# A nanobody against a fungal molybdopterin synthase sulfur carrier subunit

The surface this nanobody covers takes in the target's amino terminus, neighbouring strands, a loop and one face of a helix. It mixes hydrophobic side chains with acidic and basic ones and with exposed backbone. The target is the molybdopterin synthase sulfur carrier subunit of a fungus of uncertain classification.

Target sequence: MPHFTVLYFASAKDASKTDSDKFEWVEGITSQDLSQLLLDRHPALATVLKTSMFAVNMEYMDQDQAWTVQPGDEIAIIPPVSGG

Starting nanobody: QVQLQESGGGLVQAGGSLRLSCAASGNISRIYFMGWYRQAPGKERELVAGILRSGRINYADSVKGRFTISRDNAKNTVYLQMNSLKPEDTAVYYCAVVILQPTPDDEPATYWGQGTQVTVSS

The predicted pose of the binder on its target:
Amino acid sequence: MPHFTVLYFASAKDASKTDSDKFEWVEGITSQDLSQLLLDRHPALATVLKTSMFAVNMEYMDQDQAWTVQPGDEIAIIPPVSGG
Amino acid sequence: QVQLQESGGGLVQAGGSLRLSCAASGNISRIYFMGWYRQAPGKERELVAGILRSGRINYADSVKGRFTISRDNAKNTVYLQMNSLKPEDTAVYYCAVVILQPTPDDEPATYWGQGTQVTVSS
């Protein structure tokens, strides 16, 4: 099975207690499915994910728009910060 | 560990129907995906249909409208109802179960059934 990787930054790293997770990719995973997978893996992410952005392969994604996870994607969880 | 028990394949004429089943047992609390893949001679294994833990379903374009996947949560069993079968549906069909990573030492993340031959004659 192909894989995709999730990278945790700032408070997402603190909540998950890890820098990253590796998931087996199955065809048809959307950004909404991804959010549920992350919560199933790390329940402590619940609050952080509500205000975090996704960046897919270094490109920010709109939280309000569904997108599909591709095999080999690197997906960063980026909580809001002042001055970046 | 997860154990899979498949059933339901066989030989059928074009236009006919078959129903496949796959029952999962063991450490099923970590399952995030259950589904069916198929592999025809000389081709790569491809997704046919799958169900995520959330209940979301995905179908290959080639089977939409003809195949229906369903899940019985009480039995941890998925079914693939295959209607309007065509000769090009001929393949070995594999049940697949994917569990959330990281896995315990030496436990694979994906479990495959032994495969069930489906042959559709013209």

Residues are numbered sequentially along each chain, without an antibody numbering scheme. All structures and outcomes here come from comparing computed models, and none is measured. Each design is compared with its parent, the best design up to that point.

At the start, the binder's CDR1 lies against target E24, V26 and L37. CDR2 reaches the loop at target E27 and G28 and the helix at D33 and D40, while CDR3 spans target F23, E24, V26, D40 and R41. Binder framework residues Y37 and W112 rest on target M1.

## CDR3 and the neighbouring loops

The substitution D106E, in CDR3, increases predicted affinity. Neither the aspartate nor the glutamate holds a steady contact with the target. The side chain keeps its charge and gains one methylene, and the contacts offer no explanation for the benefit. This design becomes the parent.

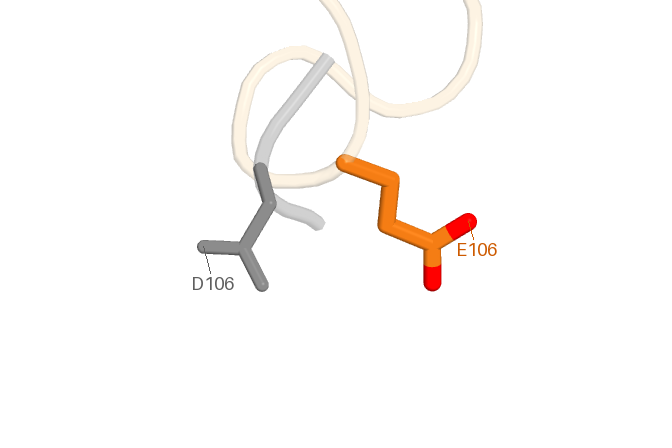
D106E, with no target residue near enough to draw; close-ups show the old side chain in gray, the new one in orange and target residues in blue. Throughout, dashed lines are the polar contacts of just the one model drawn; a bond that most other predictions lack is treated as absent in the text.

With Y32K/S54F/Q101E, one substitution in each CDR, the modelled interaction gets much weaker. In the parent, Y32 hydrogen-bonds to the backbone of target E24 and lies against L37, while S54 and Q101 only graze target D33 and R41, respectively. The variant has no reliable modelled pose. Losing the tyrosine is a plausible cause, but the three substitutions cannot be separated.

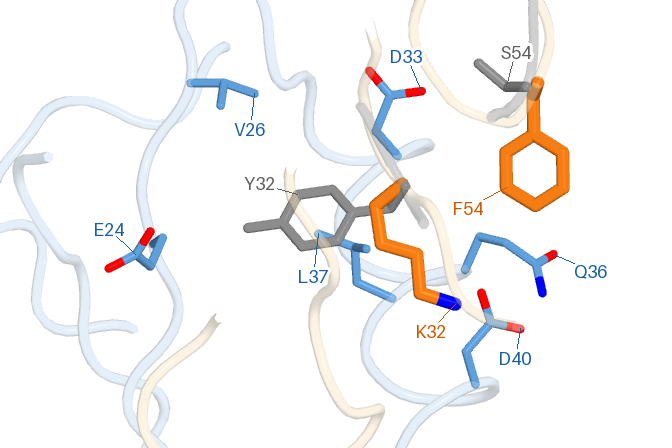
Y32K and S54F overlaid on the parent's pose, near target E24, V26, D33, L37 and D40.

A109F, in CDR3, is predicted to diminish binding sharply. The parent's small alanine sits against target E24, and with a phenyl ring in its place the model cannot settle on a position for the nanobody. That leaves no contacts from which to read a cause, and alanine stays in this parent.

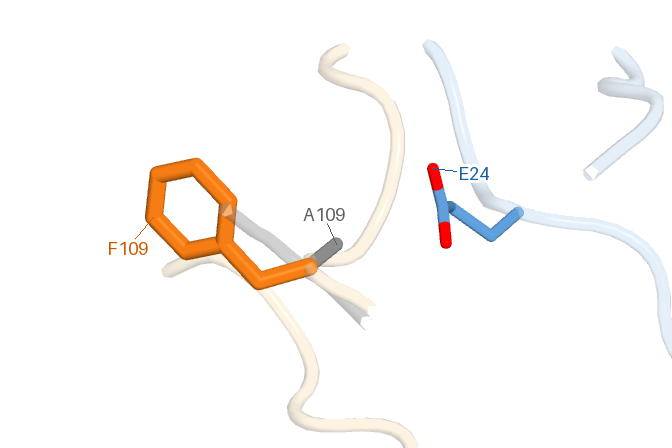
A109F overlaid on the parent's pose, beside target E24.

The design Y32H/R56Y/L100T is expected to be a far weaker binder. It replaces Y32 again, along with CDR2's R56, which forms a salt bridge with target D33 and a hydrogen bond to the G28 backbone. It also shortens CDR3's L100, which lies against target F23, L37 and D40. No dependable pose results, and any of these changes could be responsible.

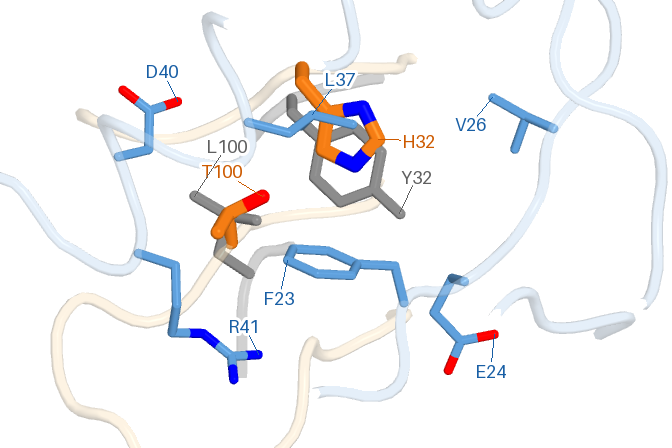
L100T and Y32H among target F23, E24, V26, L37, D40 and R41.

## Between the target's loop and helix

L52F, in CDR2, makes the modelled interaction stronger. The leucine touches only target D33, whereas the phenylalanine keeps that contact and extends to V26 and I29. Binder Y32 now meets target V26 as well. The broad ring probably covers hydrophobic surface that leucine leaves exposed. F52 joins E106 in the new parent.

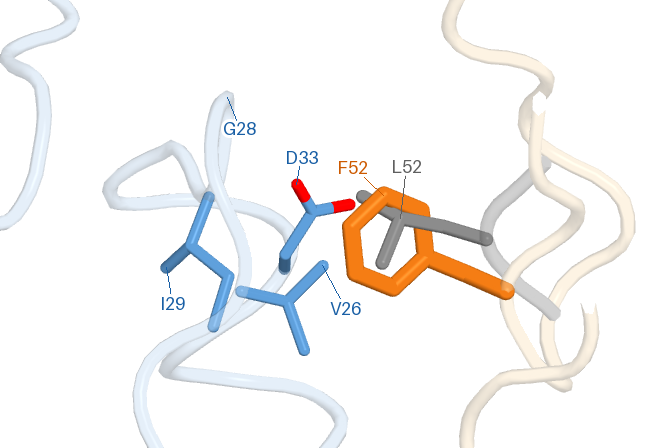
L52F beside target V26, G28, I29 and D33.

## The strand edge and the acidic face of the helix

Predicted affinity decreases steeply with S54D/E107H/P108F. In the parent, S54 brushes target D33, E107 has no lasting contact, and P108 nestles against target H3, K22, F23 and E24. The variant cannot be placed with confidence. An aspartate near target D33 could be repelled, and removing the proline could reshape CDR3, but this design isolates neither effect.

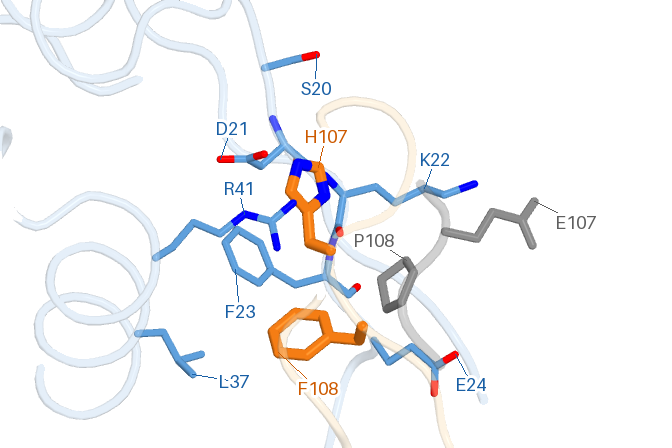
P108F and E107H overlaid on the parent's pose, near target K22, F23, E24, L37 and R41.

E107Y, in CDR3, is expected to give a weaker binder. Neither side chain engages the target steadily, but the hydrogen bond from the backbone of binder Q101 to target R41 disappears. The effect may therefore be indirect, passing through the shape of the loop. The parent keeps E107.

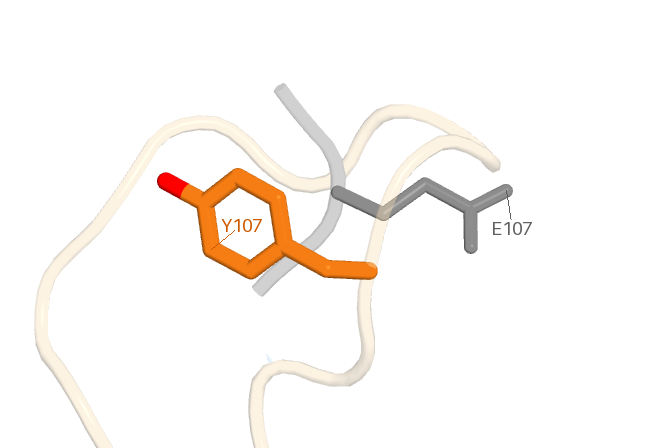
E107Y with the parent overlaid on the variant's pose, and no target residue close enough to draw.

Y32R, in CDR1, greatly decreases predicted affinity. The tyrosine combines its hydrogen bond to the target E24 backbone with packing against V26 and L37, and the arginine variant yields no trustworthy pose. Arginine can donate hydrogen bonds, but a flexible, charged side chain is probably a poor substitute for a ring between these hydrophobic residues.

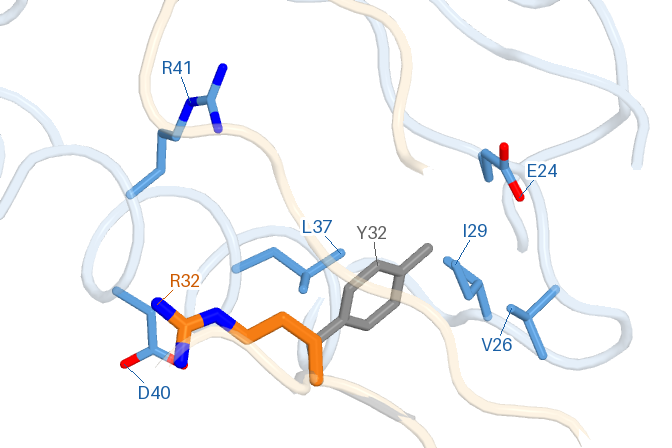
Y32R overlaid on the parent's pose, among target E24, V26, I29, L37, D40 and R41.

The modelled interaction also gets much weaker with R56Q, in CDR2. The arginine lies along target D33, pairs with its charge and hydrogen-bonds to the G28 backbone. Glutamine is shorter and neutral, so it cannot form the salt bridge, and the model finds no convincing placement for the variant. Both reach and charge may matter here.

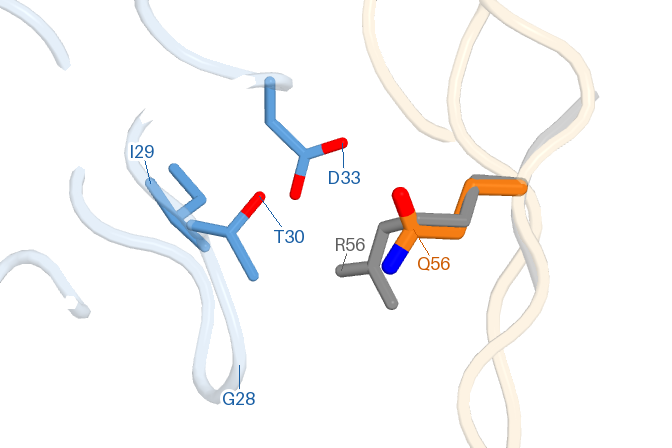
R56Q overlaid on the parent's pose, near target G28, I29, T30 and D33.

## CDR3 against the target's strands

A109G leaves predicted affinity essentially unchanged. In this parent the alanine only skims target E24, and glycine does the same. The methyl group appears to contribute little, and the design is not carried forward.

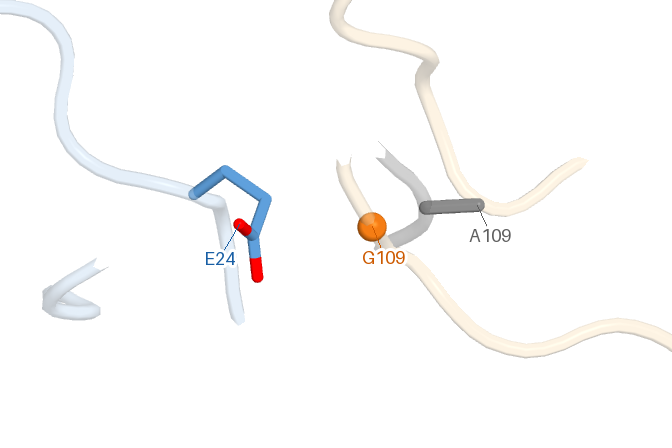
A109G next to target E24.

One position earlier, P108Y is predicted to diminish binding substantially. Tyrosine keeps the proline's contacts with target F23 and E24, but gives up H3 and K22 and reaches L37 instead. The backbone of binder P104 gains a hydrogen bond to target R41, while binder R56 loses its packing against D33. These shifts suggest that the compact, rigid proline helps seat CDR3 in a way the larger ring does not.

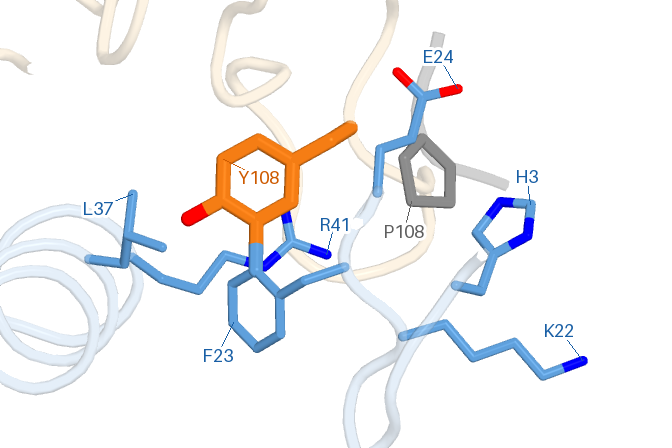
P108Y among target H3, K22, F23, E24, L37 and R41.

A109F, now made in the parent carrying F52, is predicted to boost binding. Where alanine hardly reaches target E24, the ring spreads over H3, K22, F23 and E24, and this added coverage probably accounts for the gain. Binder Q101 trades its backbone hydrogen bond to target R41 for packing against that residue. F109 is carried forward.

The earlier A109F design, which fared so poorly, differs from this one only in having leucine at position 52. F52 may steady the pose enough for the second ring to find its place, although the contacts do not establish this.

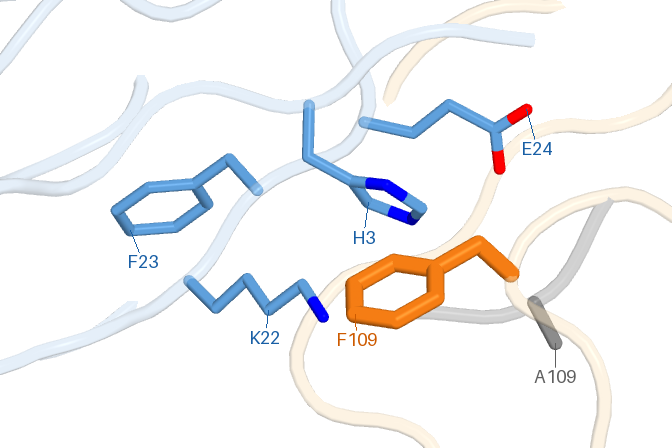
A109F against target H3, K22, F23 and E24.

## Contacts along the helix and loop

Y32N is expected to be a much weaker binder. Asparagine can form hydrogen bonds, but it probably cannot reach the target E24 backbone while also covering V26 and L37 as tyrosine does. The model gives no reliable pose. As with arginine at this position, hydrogen-bonding ability alone seems insufficient.

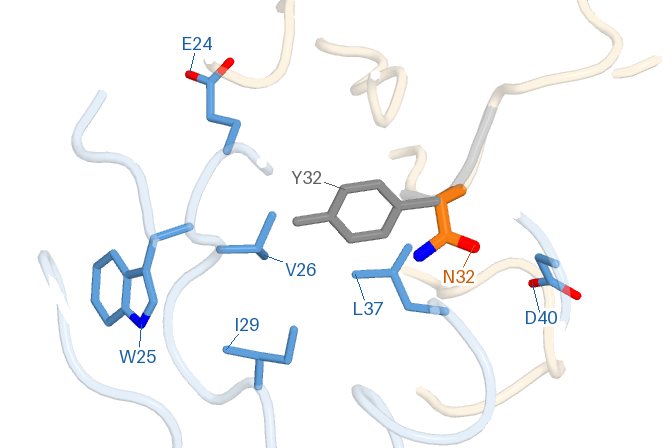
Y32N overlaid on the parent's pose, near target E24, W25, V26, I29, L37 and D40.

With R56N, predicted affinity decreases markedly. Asparagine still touches target D33 and hydrogen-bonds to it, but the salt bridge and the bond to the G28 backbone are gone. Binder L47, F52 and S54 pick up contacts with target E27, G28 and D33, respectively, while binder V98 leaves target E24 and Q101 leaves R41. The shorter side chain seems to draw CDR2 inward at the expense of CDR3.

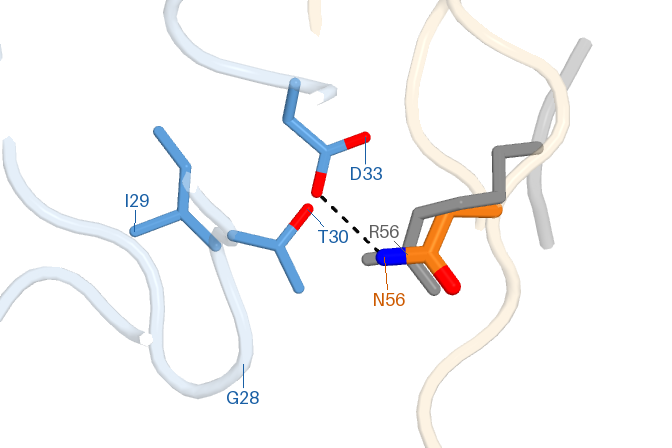
R56N beside target G28, I29, T30 and D33.

L100S makes the modelled interaction far weaker. Serine stays against target D40 and adds a hydrogen bond to it, but loses the leucine's contacts with F23 and L37. Binder L47 gains a contact with target E27; however, binder R53 and R56 lose their packing on target D40 and D33, and Q101 loses a hydrogen bond to R41. A new polar bond apparently cannot replace hydrophobic bulk here.

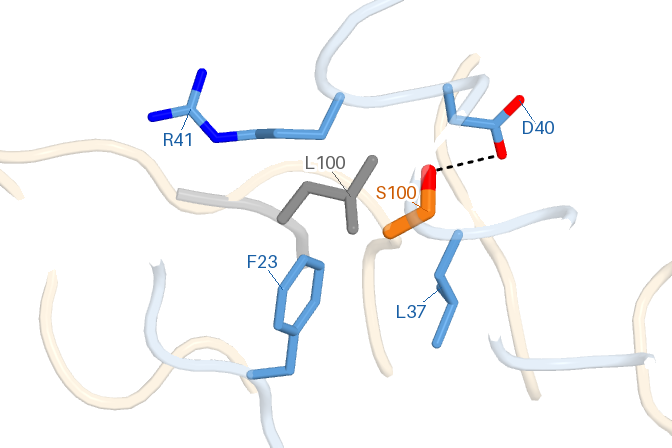
L100S among target F23, L37, D40 and R41.

R53F/Q101K/F109V is predicted to diminish binding severely. It removes R53's salt bridge with target D40, puts a positive lysine where Q101 meets target R41, and trades the ring covering the target's strands for a small branched side chain. Each change could plausibly hurt, and with no dependable pose their shares remain unknown.

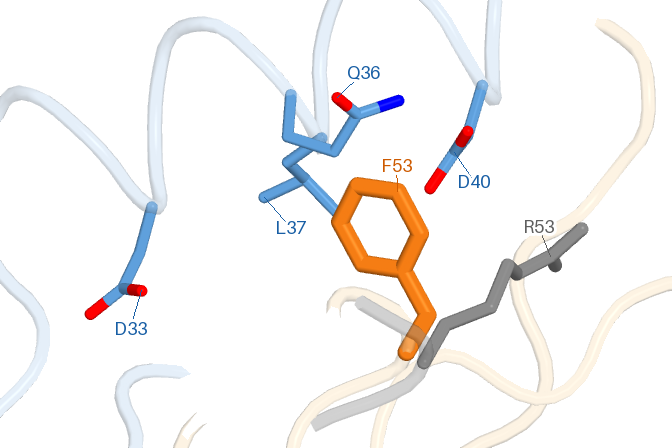
R53F overlaid on the parent's pose, near target D33, Q36, L37 and D40.

In CDR1, F33M brings a large decrease in predicted affinity. The binder's phenylalanine rests on target V26, and the methionine variant has no well-defined placement. Both side chains are hydrophobic, so the ring's flat, rigid shape may be what counts, either against V26 or in supporting nearby binder residues.

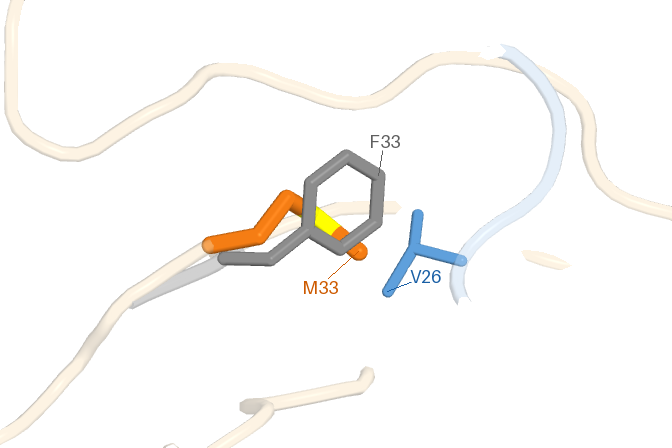
F33M overlaid on the parent's pose, beside target V26.

The design I57T/L100M/P104T is expected to be a stronger binder. Position 57 in CDR2 and position 104 in CDR3 have no steady target contact before or after. Methionine at 100 keeps the leucine's contacts with target L37 and D40 and exchanges F23 for R41. Its flexible, nonpolar chain may suit this helix face, but the gain cannot be assigned to one substitution. All three pass into the new parent.

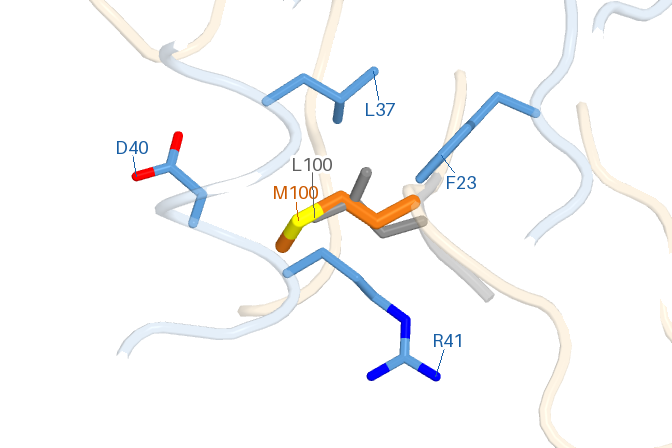
L100M among target F23, L37, D40 and R41.

R56K makes the modelled interaction much weaker. Lysine preserves the positive charge, yet the variant cannot be positioned reliably. Taken with glutamine and asparagine, this suggests that the site needs arginine's long reach and broad guanidinium group, which can engage target D33 and the G28 backbone together.

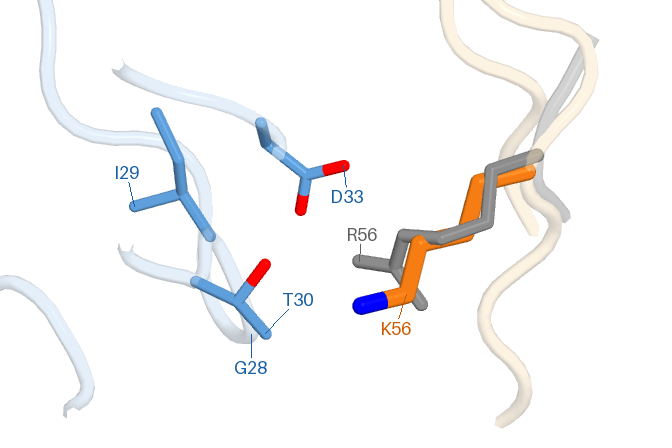
R56K overlaid on the parent's pose, near target G28, I29, T30 and D33.

## The interface as a whole

The best design overall carries L52F/I57T/L100M/P104T/D106E/A109F. Its predicted affinity is far higher than that of the starting nanobody, and its interface is modelled with confidence.

Final nanobody: QVQLQESGGGLVQAGGSLRLSCAASGNISRIYFMGWYRQAPGKERELVAGIFRSGRTNYADSVKGRFTISRDNAKNTVYLQMNSLKPEDTAVYYCAVVIMQPTTDEEPFTYWGQGTQVTVSS

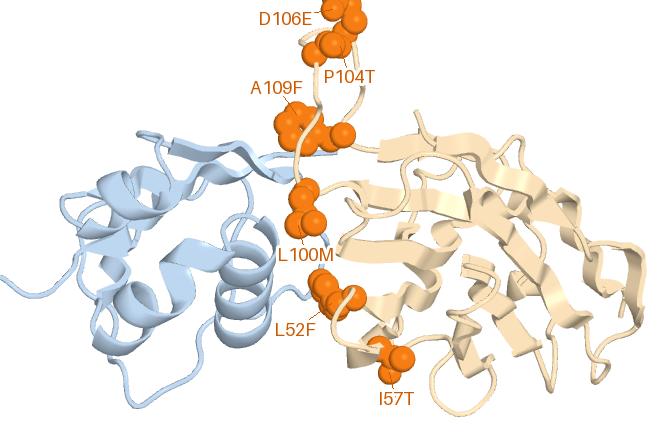
The final complex, with the target in pale blue, the binder in pale orange and the side chains that differ from the start as orange spheres.

The predictions favor aromatic coverage around target V26. Binder Y32 covers V26 and L37 while hydrogen-bonding to the E24 backbone, F33 rests on V26, and F52 extends the coverage to I29. Arginine or asparagine at 32 and methionine at 33 are poor replacements in these models.

For target D33 and the G28 backbone, the predictions favor arginine at binder position 56 over glutamine, asparagine and even lysine. Target D40 pairs with binder R53, though that residue is never changed alone. Beside it, binder position 100 does best with a sizeable nonpolar side chain, leucine or methionine, against target L37.

Along the target's strands, the favored arrangement is proline at binder position 108 and phenylalanine at 109, the latter only alongside F52. Binder N58, V98, T110, Y37 and W112 supply further contacts with target E27, V26, E24 and M1, but their importance is untested.

The predictions argue against giving up hydrophobic coverage for a hydrogen bond, replacing P108 with a bulky ring, or assuming that CDR3 positions without target contacts, such as 106 and 107, can be changed without effect.